The binder covers a mixed surface on its target, a YhcH/YjgK/YiaL family protein from Paenibacillus. A helical stretch near the N-terminus presents a proline and arginines, a neighbouring strand adds a tryptophan, and the C-terminal region supplies aromatic rings and a partly charged tail. All structures and binding effects described here are predicted by computer, and none has been measured at the bench.

Target sequence: MIIGSVDHWDIQRQWMHPVISRAIDYLVRQETGTLEEGVHPIWGEEMYARLMQLKTKQKEEQPAEKHEQYLDIHYVLHGEEIIGWKRDDGMSIPVQPYDAENDCALYGELQDEMMVTLRPGMYMVLFPDDIHRPCLTASTASDLRKIVIKAKVSLLSYFIRTD

The starting minibinder, 67 residues in three helices: MKRKMTEKEKRALQEEMVDLMDEAYEQGKAEEALELIREFSKEAPEMGYEEALEEIVKRMEELLEEQ

Each design makes replacements in the working design, the best one so far, and these carry forward only if the result improves on it.

M17A+V18F underperforms the starting design in silico. Originally, binder Met17 rests on target Phe159 and Ile160, while its first-helix neighbour Val18 sits among target Pro18, Arg22, Trp43 and Phe159. Shrinking one and enlarging the other may upset that fit, but the variant has no reliable docked structure to check.

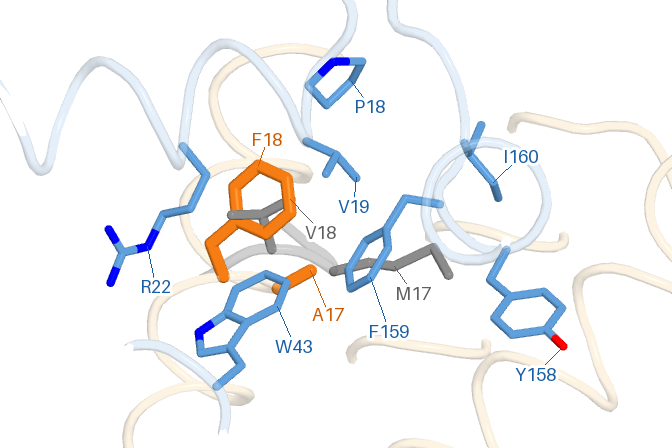
V18F+M17A near target Pro18, Trp43 and Phe159, with old side chains gray, new ones orange and target residues blue. Throughout, dashed lines are the polar contacts of just the one model drawn; some don't hold up in repeat predictions, and the text doesn't count them.

L34F+E50D is predicted to bind better and becomes the working design. On the binder's second helix, Leu34 met only target Glu46, whereas Phe34 also reaches target Leu155 and Tyr158. Binder position 50 has no lasting contact either way, so the ring's wider nonpolar coverage is the likelier cause, despite a hydrogen bond lost at binder Ser41.

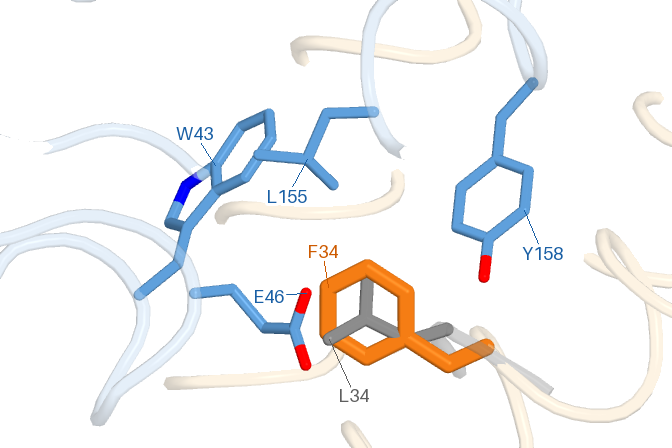
L34F beside target Glu46, Leu155 and Tyr158.

With V18L+D22N+F34L+I37E, predicted binding is far worse. The design gives up the new ring, removes the charge that pairs binder Asp22 with target Arg22, and puts an acid where binder Ile37 lay against target Tyr158. Any of these could explain why no convincing complex emerges.

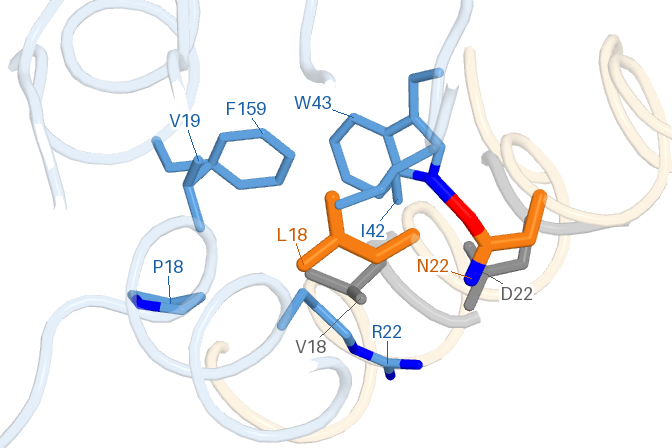
V18L+D22N near target Pro18, Arg22 and Trp43.

V18Y+L53M underperforms badly in silico and cannot be placed with confidence. Binder Leu53, on the third helix, had no stable target contact, so suspicion falls on binder Tyr18. Its hydroxyl may be hard to accommodate around target Pro18, Trp43 and Phe159.

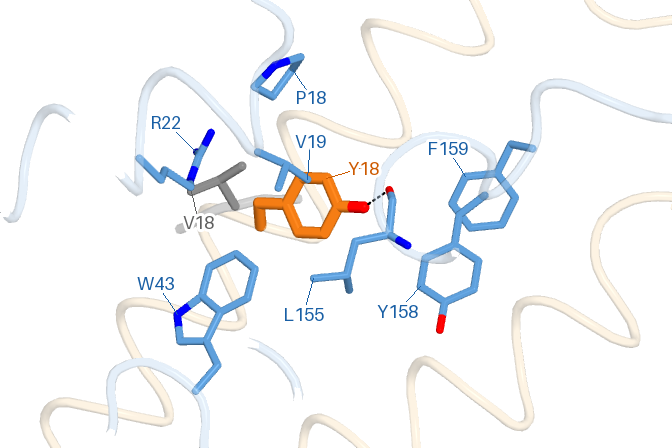
V18Y among target Pro18, Arg22, Trp43 and Phe159.

R11A+L53M is predicted to bind worse. Arg11, on the binder's first helix, hydrogen-bonds to target Ser21 and the backbone of target Arg13 and Met16, and leans on target Pro18. Alanine loses all this, while binder Met53 merely grazes target Ile160. Those contacts appear to be worth the repulsion between the two arginines.

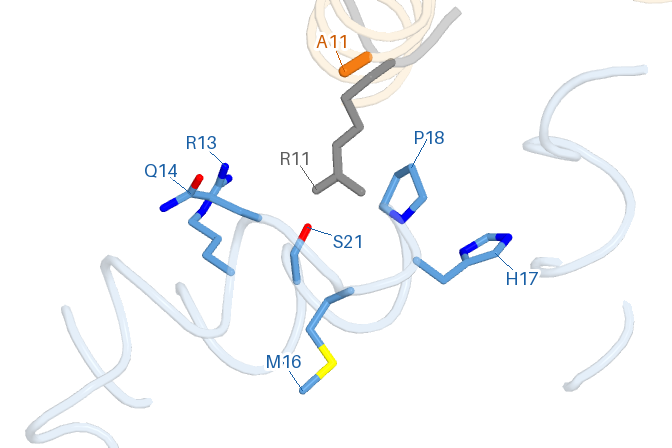
R11A beside target Arg13, Met16, Pro18 and Ser21.

In silico, Q14L+Y25N+R38K+R59K underperforms the working design. Binder Leu14 stays against target Pro18 and Phe159 but cannot make glutamine's hydrogen bond to the latter's backbone, and binder Lys38 largely lets go of target Tyr158. Binder Asn25 keeps contact with target Trp43 and gains a backbone hydrogen bond at target Ile42, apparently too little compensation. Binder position 59 stays off the interface.

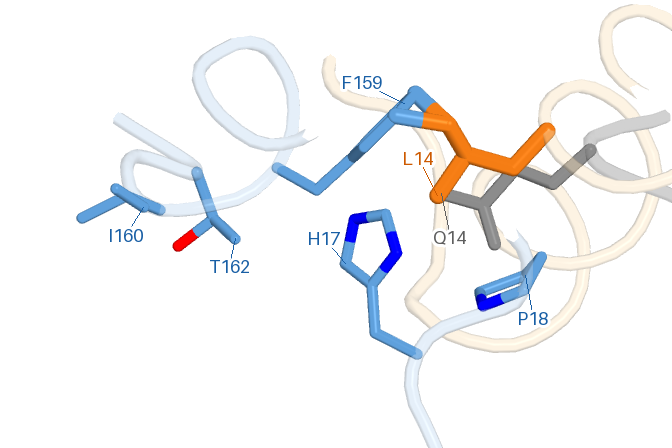
Q14L near target Pro18, Phe159 and Ile160.

E15D+Y25F outperforms the working design in silico, and both replacements stay. On the binder's first helix, Phe25 lies against target Trp43 just as tyrosine did, while the shorter Asp15 only brushes target Arg13, where glutamate made a salt bridge. A less polar ring may suit the tryptophan, but the contacts do not clearly explain the gain.

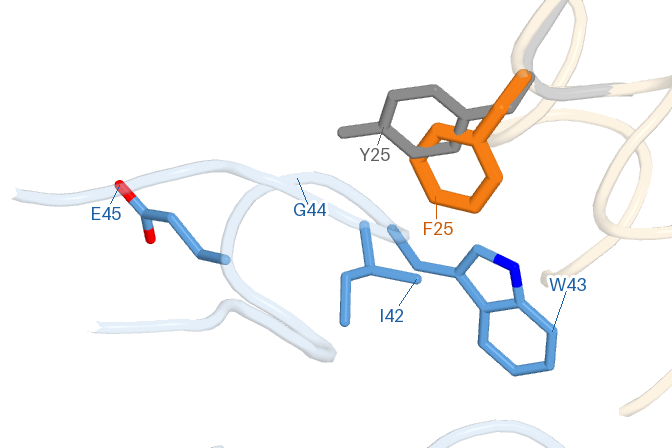
Y25F beside target Ile42, Trp43 and Gly44.

K10V+Q14E+M17A+E66A is predicted to bind better and carries forward. Binder Glu14 remains on target Pro18 and Phe159 without glutamine's backbone hydrogen bond. Binder Ala17 still reaches that phenylalanine, which binder Tyr49 now meets too. Binder Val10 comes just within reach of target Arg161, and binder position 66 stays clear. With contacts also lost at binder Arg11 and Val18, no single cause stands out.

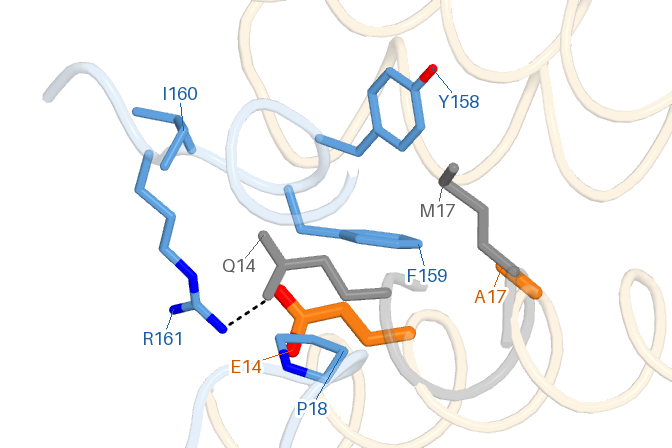
Q14E+M17A near target Pro18, Phe159 and Arg161.

D22I+R38E leaves predicted binding about the same and is not kept. Binder Ile22 lies against target Arg22 and Trp43 but lacks aspartate's salt bridge and hydrogen bond to them. Binder Asp19 takes over the salt bridge, and binder Glu38 adds a hydrogen bond to target Tyr158, so gains may simply offset losses.

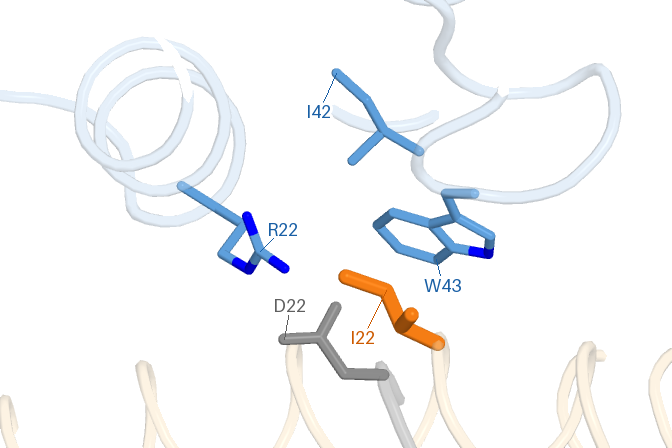
D22I beside target Arg22, Ile42 and Trp43.

For E14Y+D15T+F25Y+P45N, the prediction is much worse binding, with no trustworthy placement. Binder position 14 gains bulk beside target Pro18 and Phe159, and binder position 15 loses an acid that, in the current working design, pairs with target Arg13. The binder also regains its hydroxyl at 25 and loses a peripheral proline, so blame is hard to assign.

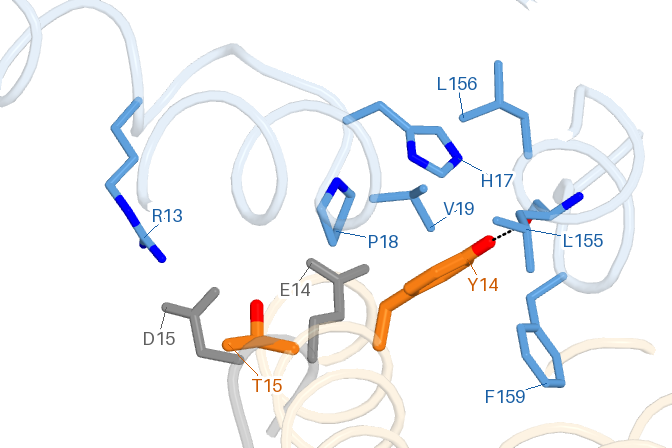
E14Y+D15T near target Arg13, Pro18 and Phe159.

M21Y+D22K+S41I+P45N underperforms by a wide margin in silico, and its position on the target is uncertain. Binder Met21 and Asp22 both engaged target Trp43, while binder Ser41 and Pro45 made only glancing contacts. Crowding at the tryptophan is plausible, as is repulsion between the new lysine and target Arg22.

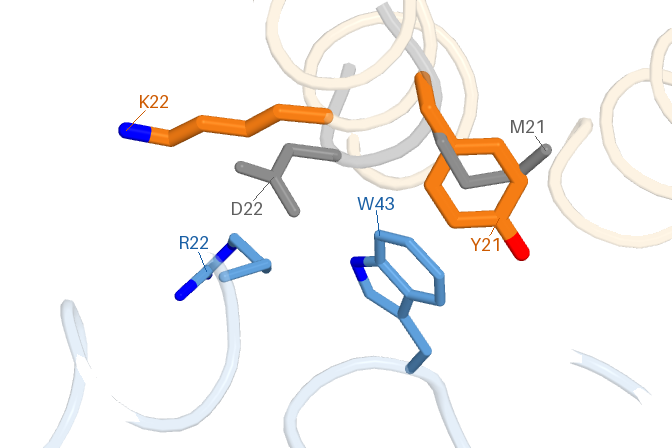
D22K+M21Y laid onto the earlier design's pose, beside target Arg22 and Trp43.

V18F+I56L outperforms the working design in silico and takes its place. Binder Phe18 keeps valine's contacts with target Pro18, Arg22 and Trp43 and extends to target Val19 and Phe159. From the binder's third helix, Leu56 also reaches target Phe159, which isoleucine did not, and binder Glu7 gains a salt bridge to target Arg161. V18F fared worse earlier alongside M17A, yet that alanine is present here too, so the ring's value probably depends on Leu56 or the other accumulated binder replacements.

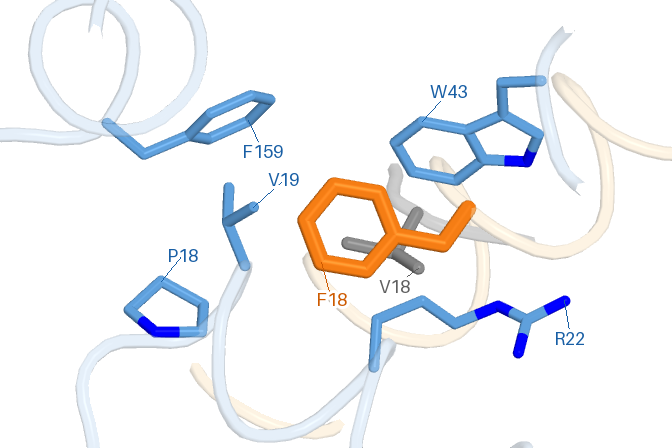
V18F among target Pro18, Val19, Arg22, Trp43 and Phe159.

A30L+A33G is predicted to bind far worse and yields no dependable complex. Neither alanine, both on the binder's second helix, made steady contact with the target. The damage may be internal, since glycine destabilizes helices and leucine needs more room.

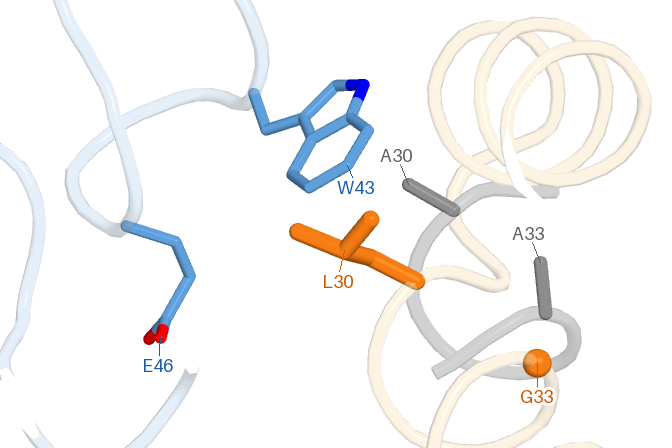
A30L+A33G with target Trp43 and Glu46.

Predicted binding is also far worse with F18I+F25L, which has no clear docking position. Binder Phe18 spanned the patch from target Pro18 to Phe159, and binder Phe25 covered target Trp43 and Gly44. Both replacements remain hydrophobic, suggesting that size and shape matter at one or both sites.

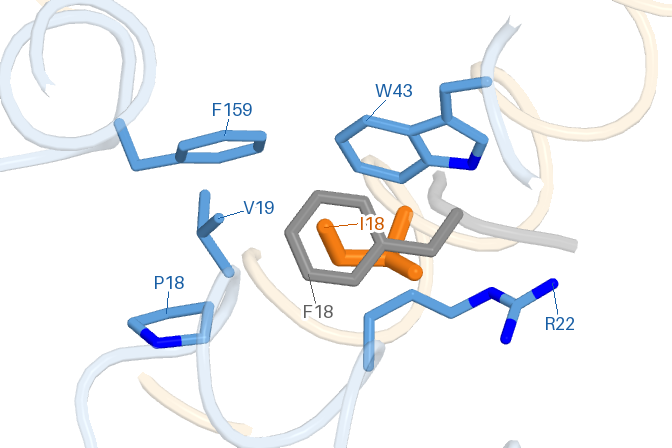
F18I among target Pro18, Val19, Trp43 and Phe159.

V10Q+E14D+F25S+G48K heavily underperforms in silico. Binder Asp14 preserves the salt bridge that glutamate now makes with target Arg161, but binder Gln10 loses most of valine's contact with that arginine, and binder Glu7 no longer pairs with it. Binder Ser25 only skims target Trp43 and Gly44, while binder position 48 remains marginal. Poorer coverage of the tryptophan and arginine probably contributes.

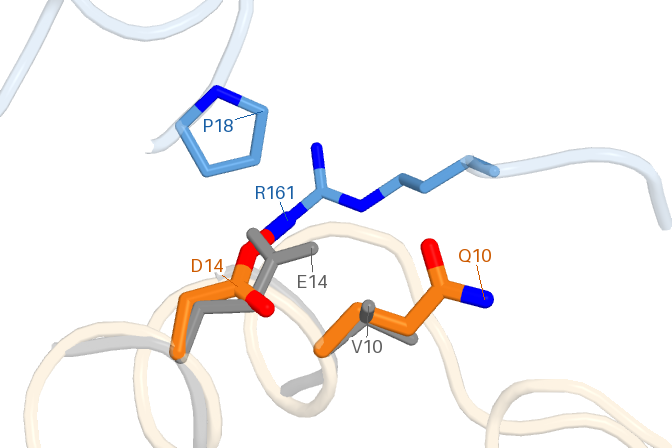
E14D+V10Q near target Pro18 and Arg161.

K4H+M21K+P45L+Y49V is predicted to bind much worse, without a credible bound arrangement. Binder Lys4 and Pro45 were at the fringe, so the other two sites are likelier causes. Lysine brings charge to where binder Met21 met target Trp43, and valine is probably too small to match binder Tyr49 across target Phe159, Ile160 and Arg161.

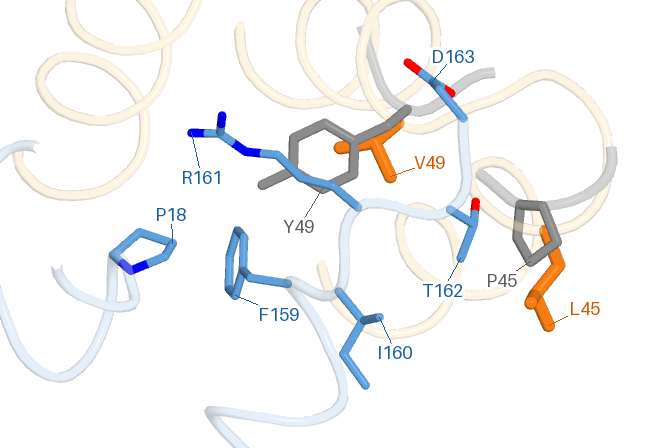
Y49V+P45L laid onto the earlier design's pose, near target Phe159, Ile160, Arg161 and Thr162.

R38K+K58E roughly ties in silico, so the working design stands. Here binder Lys38 rests on target Tyr158 as arginine did, and binder position 58 stays away from the target. Target Arg161 switches its salt bridge from binder Glu14 to binder Asp50, seemingly an even trade.

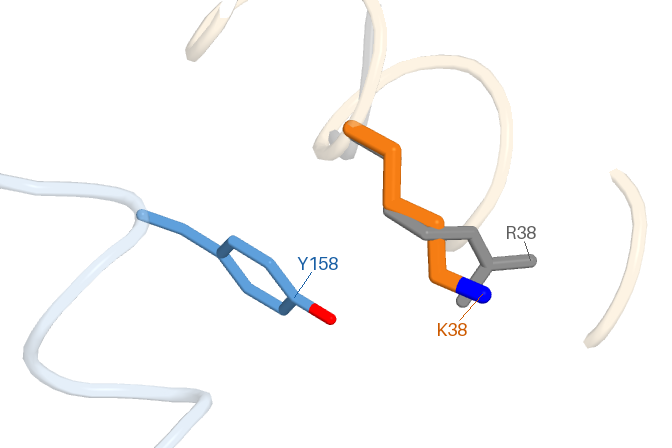
R38K beside target Tyr158.

With K4Y+E7W+D22R+I37W, the binder is predicted to bind far worse, and it docks differently. Binder Trp7 lands on target Tyr26, Arg29, Glu31 and Thr32, binder Arg22 moves to target Tyr158, and binder Trp37 leaves that tyrosine for target Pro18 and Ser21. Losing the acids that paired with target Arg161 and Arg22 may help dislodge it.

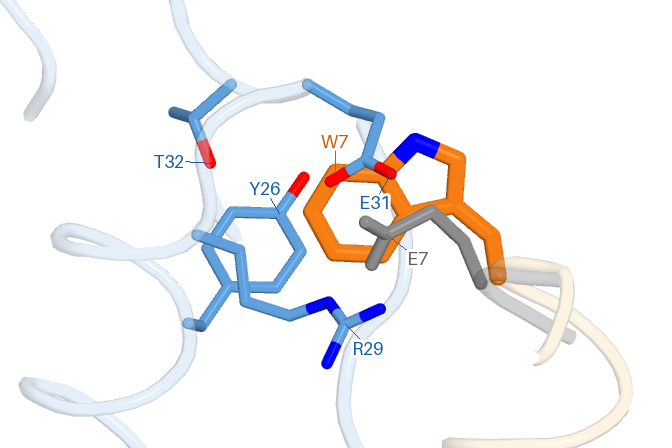
E7W with the old binder laid onto the new pose, near target Tyr26, Arg29, Glu31 and Thr32.

The best design overall is the one completed by V18F+I56L. It carries K10V+Q14E+E15D+M17A+V18F+Y25F+L34F+E50D+I56L+E66A and is predicted to bind far better than the start, with a confidently modelled interface.

Final sequence: MKRKMTEKEVRALEDEAFDLMDEAFEQGKAEEAFELIREFSKEAPEMGYDEALEELVKRMEELLEAQ

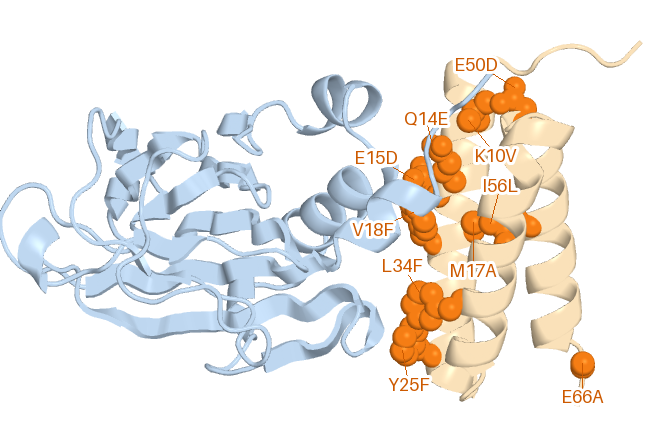
The final complex, with the target pale blue, the binder pale orange and side chains that differ from the start as orange spheres.

The predictions favor broad hydrophobic coverage of target Pro18, Trp43, Tyr158 and Phe159. On the binder, that means phenylalanine at 18, given suitable neighbours, Met21 and Phe25 against the tryptophan, and Phe34 beside target Glu46. Binder Ile37, Phe40, Tyr49 and Leu56 gather around target Phe159. Since replacements always came in groups, each individual preference is an inference.

Around this core, the predictions favor binder Arg11 for hydrogen bonds to the target backbone, and acids at binder positions 7, 14, 15 and 22 facing target Arg161, Arg13 and Arg22. There is some latitude: binder position 38 can accept lysine, and isoleucine at 22 is tolerated together with glutamate at 38. Features to avoid in the binder, all seen in poorer designs, are positive charge at 21 or 22, tyrosine at 18, small polar residues at 25, an acid or tryptophan at 37, short side chains at 11 or 49, and leucine and glycine in place of the alanines at 30 and 33.